The starting design is a 69-residue minibinder against an AsnC-family transcriptional regulator from Pararhodospirillum photometricum.

Target: MDRFDRLILEALQEDARLPMPALAERIGLSAPACYRRVRQLRESGAIEREMAVVAPRTQGWPLSMLVLVTLERDRGPIIDETLRRLRLAPEVIDAWYVTGDHDLVLRVVARDMERYEAFTREVLHADEHVRSFTTLVVMRHAKRLAPIPWAGD

Starting binder: EEEVITFQVTVSEDELDSAWKEAFRLFYYLVKRLVDSGDRVALSLHYNRDRVGGKRYYRVILTIRRRRR

Here is the predicted structure of the unmutated complex.
């Protein structure tokens, strides 16, 4: 990862649709060189995925929750199985295995509270590995996904 | 400092669905009322499954916290 790759990643995080000629001019490379570097960044996984960030309300999901989950004490294979099930649940748009008093933190979206209640029964109550969970309603999404700055140096 | 009010019920498995739905209706009602009023309060709804002597018990806990400014 050199200086040019860093500049490319910064520019693409601002506008992933930036045409290669414009990117090349901004970075100070030829267009073919810039294209090769972007391809390599995708192939290496430095660019993990490219997608539009859509407001959940636009897709009909006006409710957002954080769900704090604690699993049963025998955790090894339990964690992998529960995570697999959560990855398949369309209501779960983010999930983290964390340190602390909880094992997982989920970001869950729902059409309304009745649909959220059904989600908790079908996905959380139904999972015998889930010992407890706490629902927190997101009142405001104060900061959305932002570009990742370089950590310095 | 926070003022905390807790409502909880402990039930067996055959009572869980009814208890959860009632707690959830109260949770939903309070969320709507407190958000609309602009009150400085926080709500959480907690579910806990536990096993004692091979029998499952469920605690459903609604917590209301009033935050200091």

The binder's first helix lies across the target's helix at Met113 to His125 and reaches Val137 and Met139. Its second strand pairs with the target's strand at Arg131 to Thr135, while binder Arg49 and Arg56 engage the target loop around Glu128. Every residue numbered above 69 below is the target's, and the rest are the binder's. All structures here are models, so each binding effect is a prediction rather than a measurement.

## Trial 1

Q: Is Leu16→Phe + Trp20→Tyr + Tyr28→Asp + Tyr47→Val predicted to improve binding?

A: Yes, and this becomes the best design so far. On the binder's helix, Phe16 packs against target His125, which leucine only grazed. Tyr20 keeps tryptophan's hydrogen bond to Thr120, and Asp28 still meets Met113. On the strand, Val47 stays paired with Phe133. Positions 20 and 47 both give up His125, while the unchanged Tyr58 gains it. Smaller side chains may let the neighbors settle around that histidine, but no single substitution can take the credit.

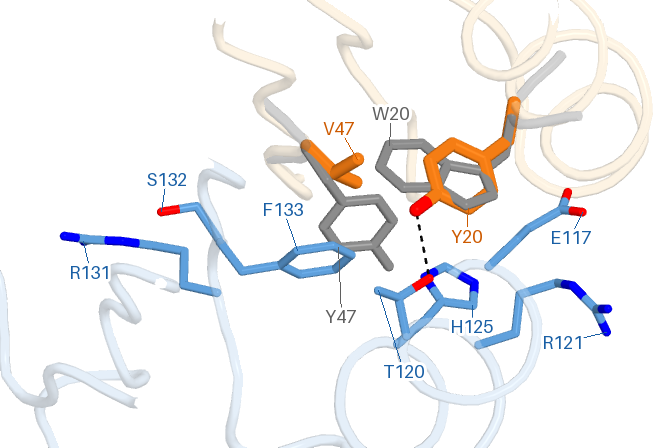
Trp20→Tyr and Tyr47→Val near target Thr120, His125 and Phe133, with old side chains gray, new ones orange and target residues blue. These views use one predicted model apiece and draw its polar contacts as dashes; a bond that most other predictions lack is treated as absent in the text.

## Trial 2

Q: In the models, would a Leu45→Tyr variant lose grip on the target?

A: Yes, its predicted grip loosens greatly, and no reliable pose emerges. Leu45, on the pairing strand, makes a backbone hydrogen bond with target Thr135. Tyrosine has the same backbone, so its bulky, polar-tipped side chain is the likely obstacle.

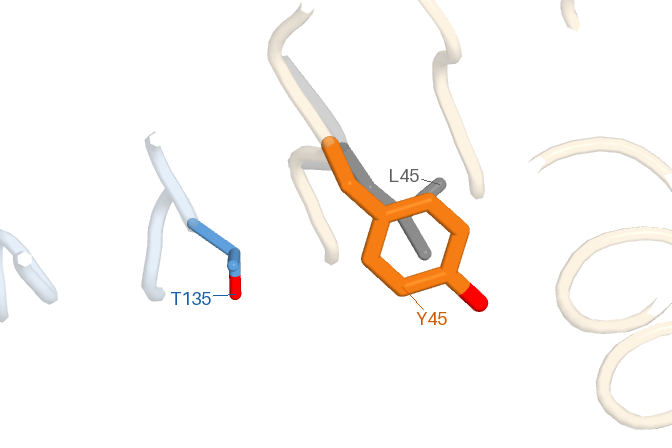
Leu45→Tyr beside target Thr135.

## Trial 3

Q: Is Phe24→Ile in the binder's helix worth making?

A: Probably, yes. A gain in binding is predicted, and Ile24 is carried forward. Phenylalanine touched target Met113, Tyr116 and Glu117, and isoleucine keeps Met113 and Glu117. Elsewhere, Tyr20 now packs on Thr120 and Val35 on Met139, though Tyr20 leaves Arg121 and Val31 leaves Met113. A compact hydrophobic side chain may seat the helix better.

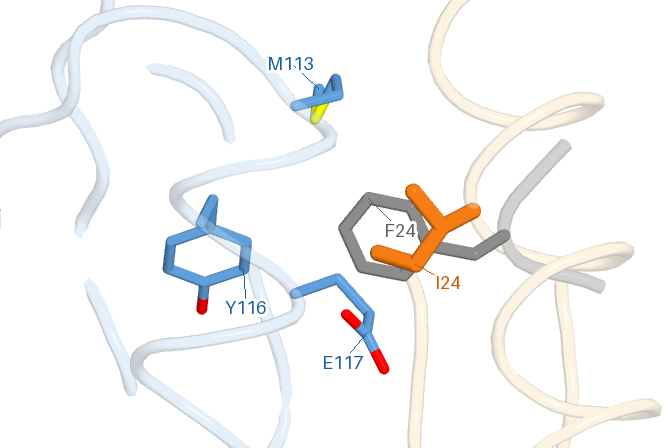
Phe24→Ile beside target Met113, Tyr116 and Glu117.

## Trial 4

Q: Is Phe27→Tyr predicted to improve binding?

A: No, modeled binding gets worse. Both rings pack from the helix against target Met113, Thr135 and Val137, and tyrosine adds hydrogen bonds to the backbone of Thr135 and Val137. The contacts alone do not explain the loss. Burying a hydroxyl may cost more than those bonds return.

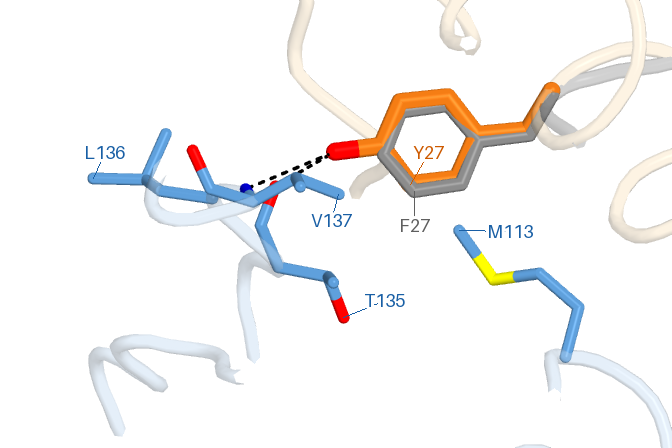
Phe27→Tyr among target Met113, Thr135 and Val137.

## Trial 5

Q: Would Asp17→Glu + Asp28→Met + Val47→Tyr + Asn48→Leu loosen the modeled grip?

A: Yes, it is predicted to loosen. Glu17 reaches target Arg121 more fully, while Met28 and Leu48 keep their predecessors' partners, Met113 and Ser132. Tyr47 adds contact with His125 and Ser132, but binder Tyr20 loses Phe133. The restored ring may crowd its neighbor, although the group leaves the cause open.

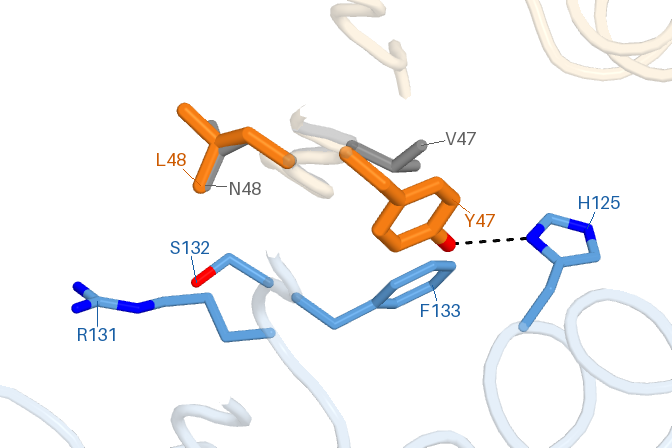
Val47→Tyr and Asn48→Leu near target His125, Ser132 and Phe133.

## Trial 6

Q: Is Asp28→Met + Val31→Ile + Asn48→Tyr + Arg56→Leu worth trying?

A: Probably not, as predicted binding falls sharply. Met28 and Ile31 retain target Met113 and Val137, and Tyr48 extends to Arg131. However, Leu56 on the third strand cannot replace arginine's salt bridge with Glu128, and Val35 slips off Met139. The lost charge pair is a plausible contributor.

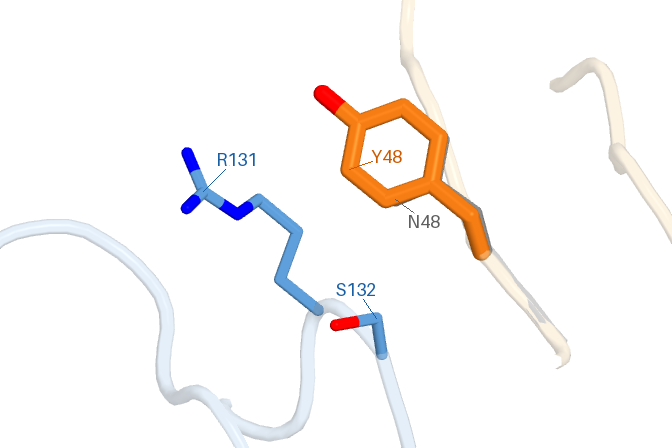
Asn48→Tyr beside target Arg131 and Ser132.

## Trial 7

Q: Does Asp28→Gln + Val35→Ile + Arg49→Asp + Arg56→Tyr improve computed binding?

A: No, the prediction is far worse, with no trustworthy pose. Arg49 donated hydrogen bonds to the target backbone at His125, Asp127 and Val130. Aspartate cannot do that, and it brings negative charge to an acidic loop just as the Arg56 salt bridge disappears. The helix substitutions, facing Met113 and Met139, may also contribute.

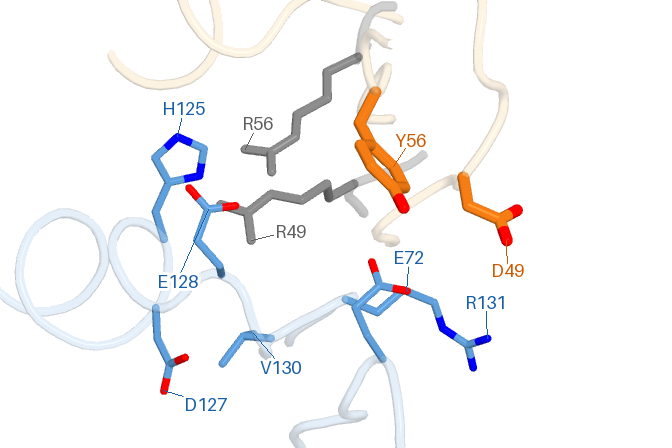
Arg49→Asp and Arg56→Tyr, laid onto the earlier design's pose, near target His125, Asp127, Glu128 and Val130.

## Trial 8

Q: Would a Tyr20→Asp + Lys21→Tyr + Asp28→Leu variant be expected to lose grip?

A: Yes, a large loss is predicted, and the model finds no convincing placement. Tyr20 packed on target Glu117, Thr120 and Phe133, Lys21 lay against Glu117, and Asp28 met Met113. Removing the ring, adding an acid and deleting a positive charge could all hurt beside Glu117.

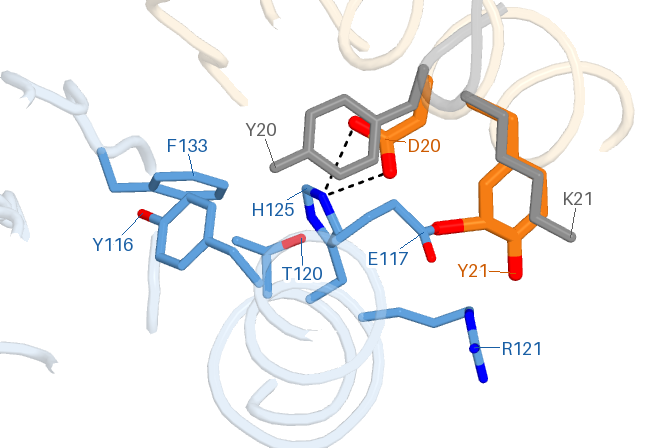
Tyr20→Asp and Lys21→Tyr near target Glu117, Thr120 and Phe133.

## Trial 9

Q: Is there a case for Asp17→Lys + Ile24→Val + Arg49→Lys?

A: Not for binding, where little change is expected. Val24 keeps target Met113 and Glu117, and Lys49 preserves arginine's hydrogen bonds to the loop backbone. Lys17 touches the like-charged Arg121. These substitutions seem tolerated, though opposing effects could cancel. None is kept.

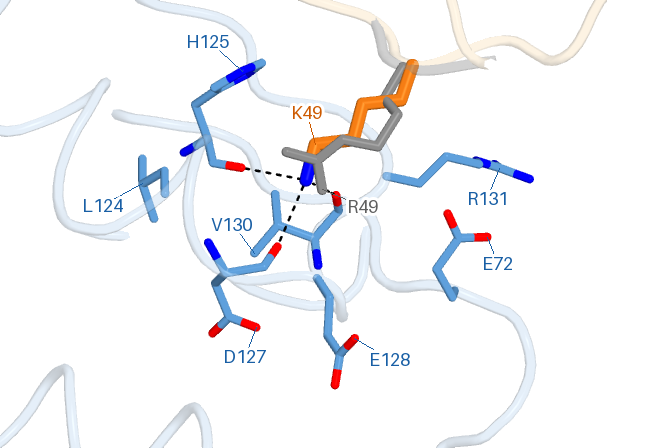
Arg49→Lys at the target loop, with His125, Asp127 and Val130.

## Trial 10

Q: Is Asp17→Glu alone predicted to improve binding?

A: No, it is roughly neutral in the model and is not adopted. The longer acid packs against target Arg121, which aspartate only brushes, but that extra reach apparently matters little.

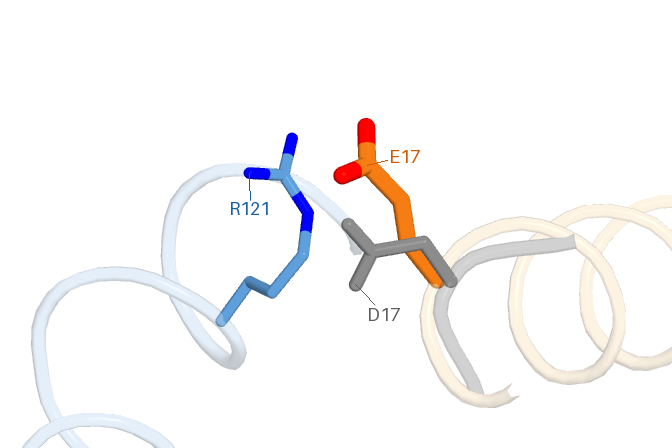
Asp17→Glu beside target Arg121.

## Trial 11

Q: Would Phe16→Val + Asp28→Arg + Tyr58→Glu weaken the modeled grip?

A: Yes, a steep drop is predicted, and the pose becomes uncertain. Phe16 and Tyr58 both packed on target His125, so it loses its aromatic partners together. Position 28 also reverses charge beside Met113. Their separate costs cannot be read from this variant.

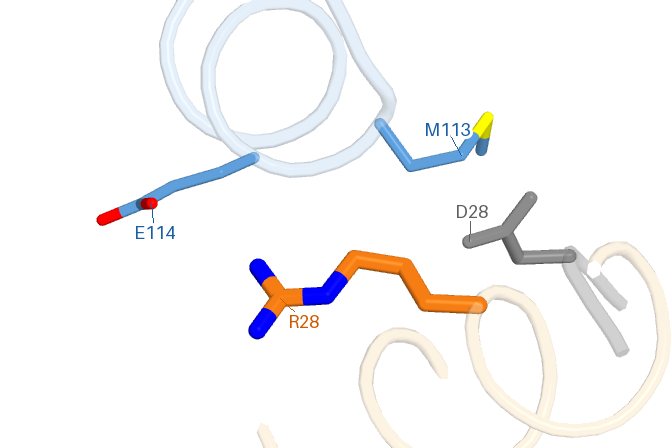
Asp28→Arg near target Met113 and Glu114.

## Trial 12

Q: Is Ile24→Lys + Val35→Ile + Arg56→Leu worth making?

A: Probably not. Predicted binding falls heavily, without a dependable pose. Lysine puts a charge where isoleucine packed against target Met113, Ile35 adds bulk by Met139, and Leu56 forfeits the Glu128 salt bridge. Every variant so far without Arg56 has fared much worse, though always with other substitutions present.

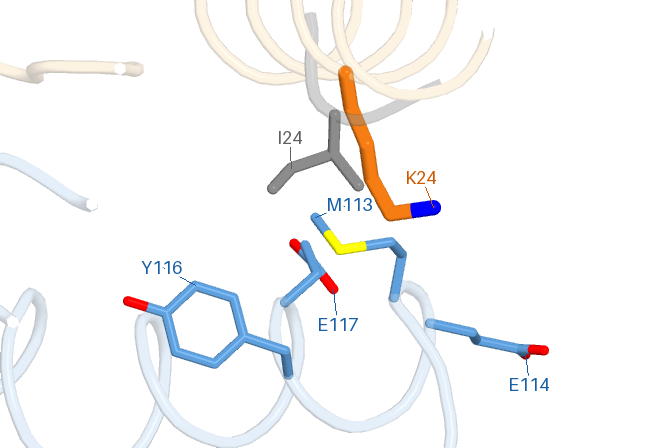
Ile24→Lys near target Met113, Tyr116 and Glu117.

## Trial 13

Q: Does Phe16→Asn improve predicted binding?

A: No, it makes modeled binding far worse. Phenylalanine packed on target His125, whereas the small, polar asparagine holds no lasting contact. Binder Tyr20 picks up His125 and loses its packing on Thr120 and Phe133. This single substitution suggests that the ring at 16 both covers the histidine and keeps its neighbor in place.

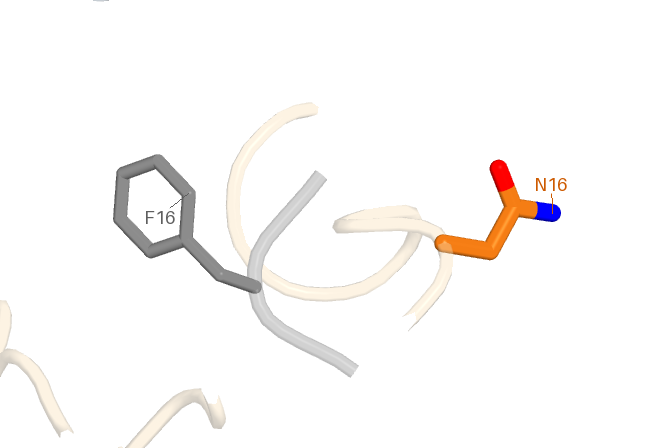
Phe16→Asn with the old binder laid onto the new pose and no target residue near enough to draw.

## Trial 14

Q: Would an Asp28→Glu + Tyr58→Asn + Ile61→Thr variant lose grip in the models?

A: No, its predicted grip stays about the same, and it is set aside. Glu28 keeps both the negative charge and the contact with target Met113. Asn58 only skims His125, and position 61, on the third strand, has no steady target contact with either side chain.

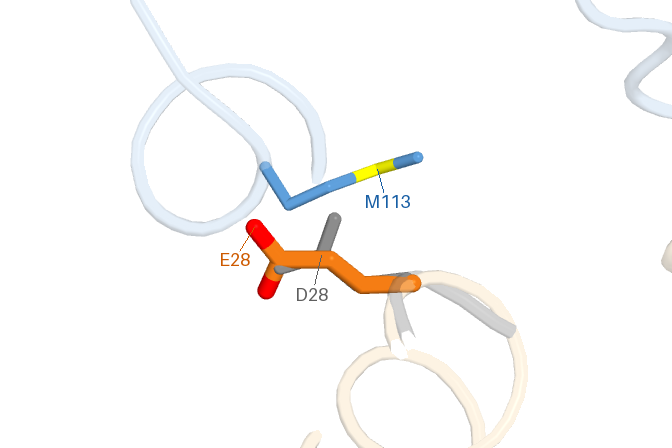
Asp28→Glu beside target Met113.

## Trial 15

Q: Is Tyr58→Asn worthwhile by itself?

A: Not for binding, since no real change is expected, and tyrosine stays. Most of this third-strand residue's packing on target His125 disappears at no apparent cost. Of the rings flanking that histidine, Phe16 seems to matter much more.

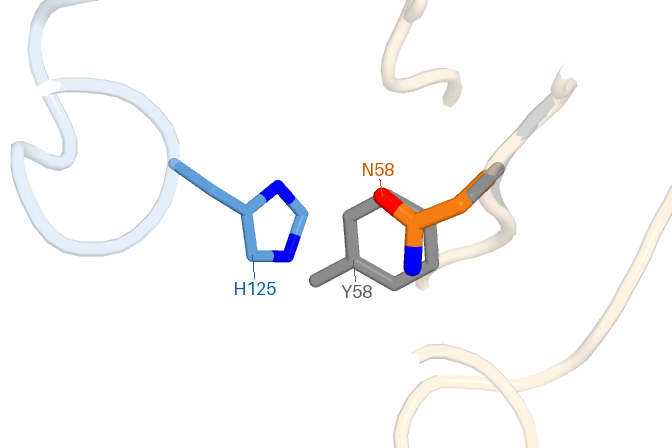
Tyr58→Asn beside target His125.

## Trial 16

Q: Is Asn48→Glu + Arg49→Lys + Tyr58→Asn predicted to improve binding?

A: Yes, and all three substitutions enter the best design so far. Glu48 keeps the contact with target Ser132. Lys49 retains the backbone hydrogen bonds, and its side chain packs on His125 and Val130 instead of Arg131. Asn58 now hydrogen-bonds to His125. Asn58 was neutral alone and Lys49 appeared in a neutral group, so the gain may come from Glu48 or from the combination.

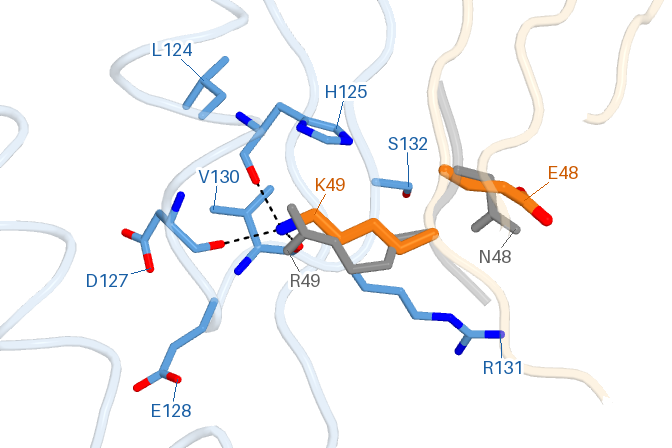
Arg49→Lys and Asn48→Glu near target His125, Asp127, Val130 and Ser132.

## Trial 17

Q: Would Tyr20→Leu + His46→Arg + Asn58→Thr loosen the computed grip?

A: Yes, it is predicted to loosen. Leu20 keeps target Glu117 but loses Phe133 and the hydrogen bond to Thr120. Arg46 and Thr58 still touch Thr134 and His125, respectively, without their predecessors' hydrogen bonds. Binder Glu13 gains one to His125, but this apparently does not make up for the losses.

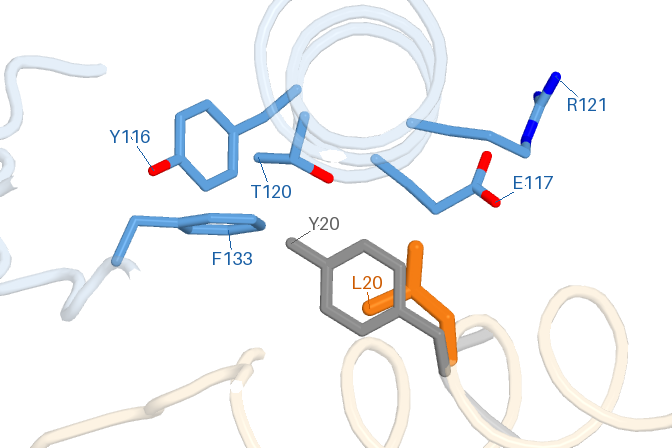
Tyr20→Leu near target Glu117, Thr120 and Phe133.

## Trial 18

Q: Is Asp17→Glu worth making in the current design?

A: Not for binding, which is expected to stay about level. Asp17 already forms a salt bridge with target Arg121 here. Glutamate keeps it and adds packing without apparent benefit, so aspartate remains.

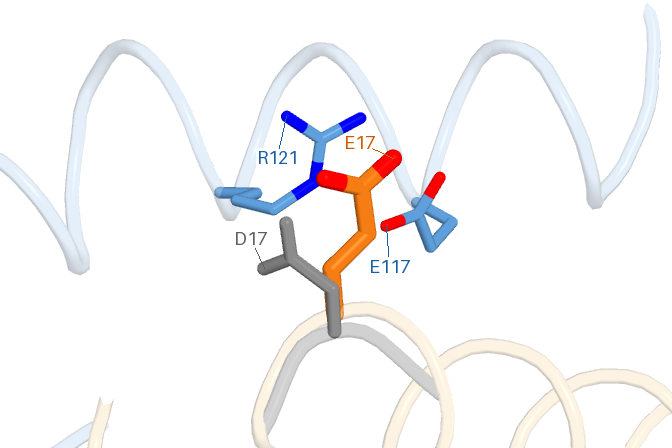
Asp17→Glu near target Glu117 and Arg121.

## What the target wants

The best design overall comes from trial 16 and is predicted to bind far better than the start. It carries Leu16→Phe + Trp20→Tyr + Phe24→Ile + Tyr28→Asp + Tyr47→Val + Asn48→Glu + Arg49→Lys + Tyr58→Asn.

Final binder: EEEVITFQVTVSEDEFDSAYKEAIRLFDYLVKRLVDSGDRVALSLHVEKDRVGGKRYNRVILTIRRRRR

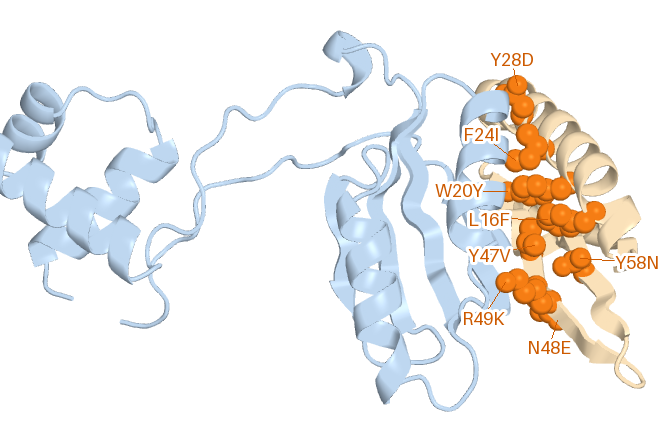
The final complex, with the target pale blue, the binder pale orange and side chains that differ from the start as orange spheres.

On the binder's helix, the predictions favor Phe16 against target His125, a compact hydrophobic residue at 24 against Met113, and Phe27 against Met113, Thr135 and Val137. Grouped trials also support Tyr20, which packs on Phe133 and hydrogen-bonds to Thr120, and an acid at 28. Val31 and Val35 extend the interface to Val137 and Met139, while position 17 appears tolerant.

Along the strands, the favored design preserves backbone pairing through Leu45 and Val47, sets Glu48 against Ser132, and uses His46 and Asn58 for hydrogen bonds to Thr134 and His125. Position 49 suits a long, positive donor for the loop backbone, and Arg56 looks worth retaining.

The clearest things to avoid are asparagine at 16 and tyrosine at 27 or 45. Acids at 20 or 49 and lysine at 24 are suspect too, though they were tried only in groups. Extra contacts alone do not reliably improve predicted binding to this target.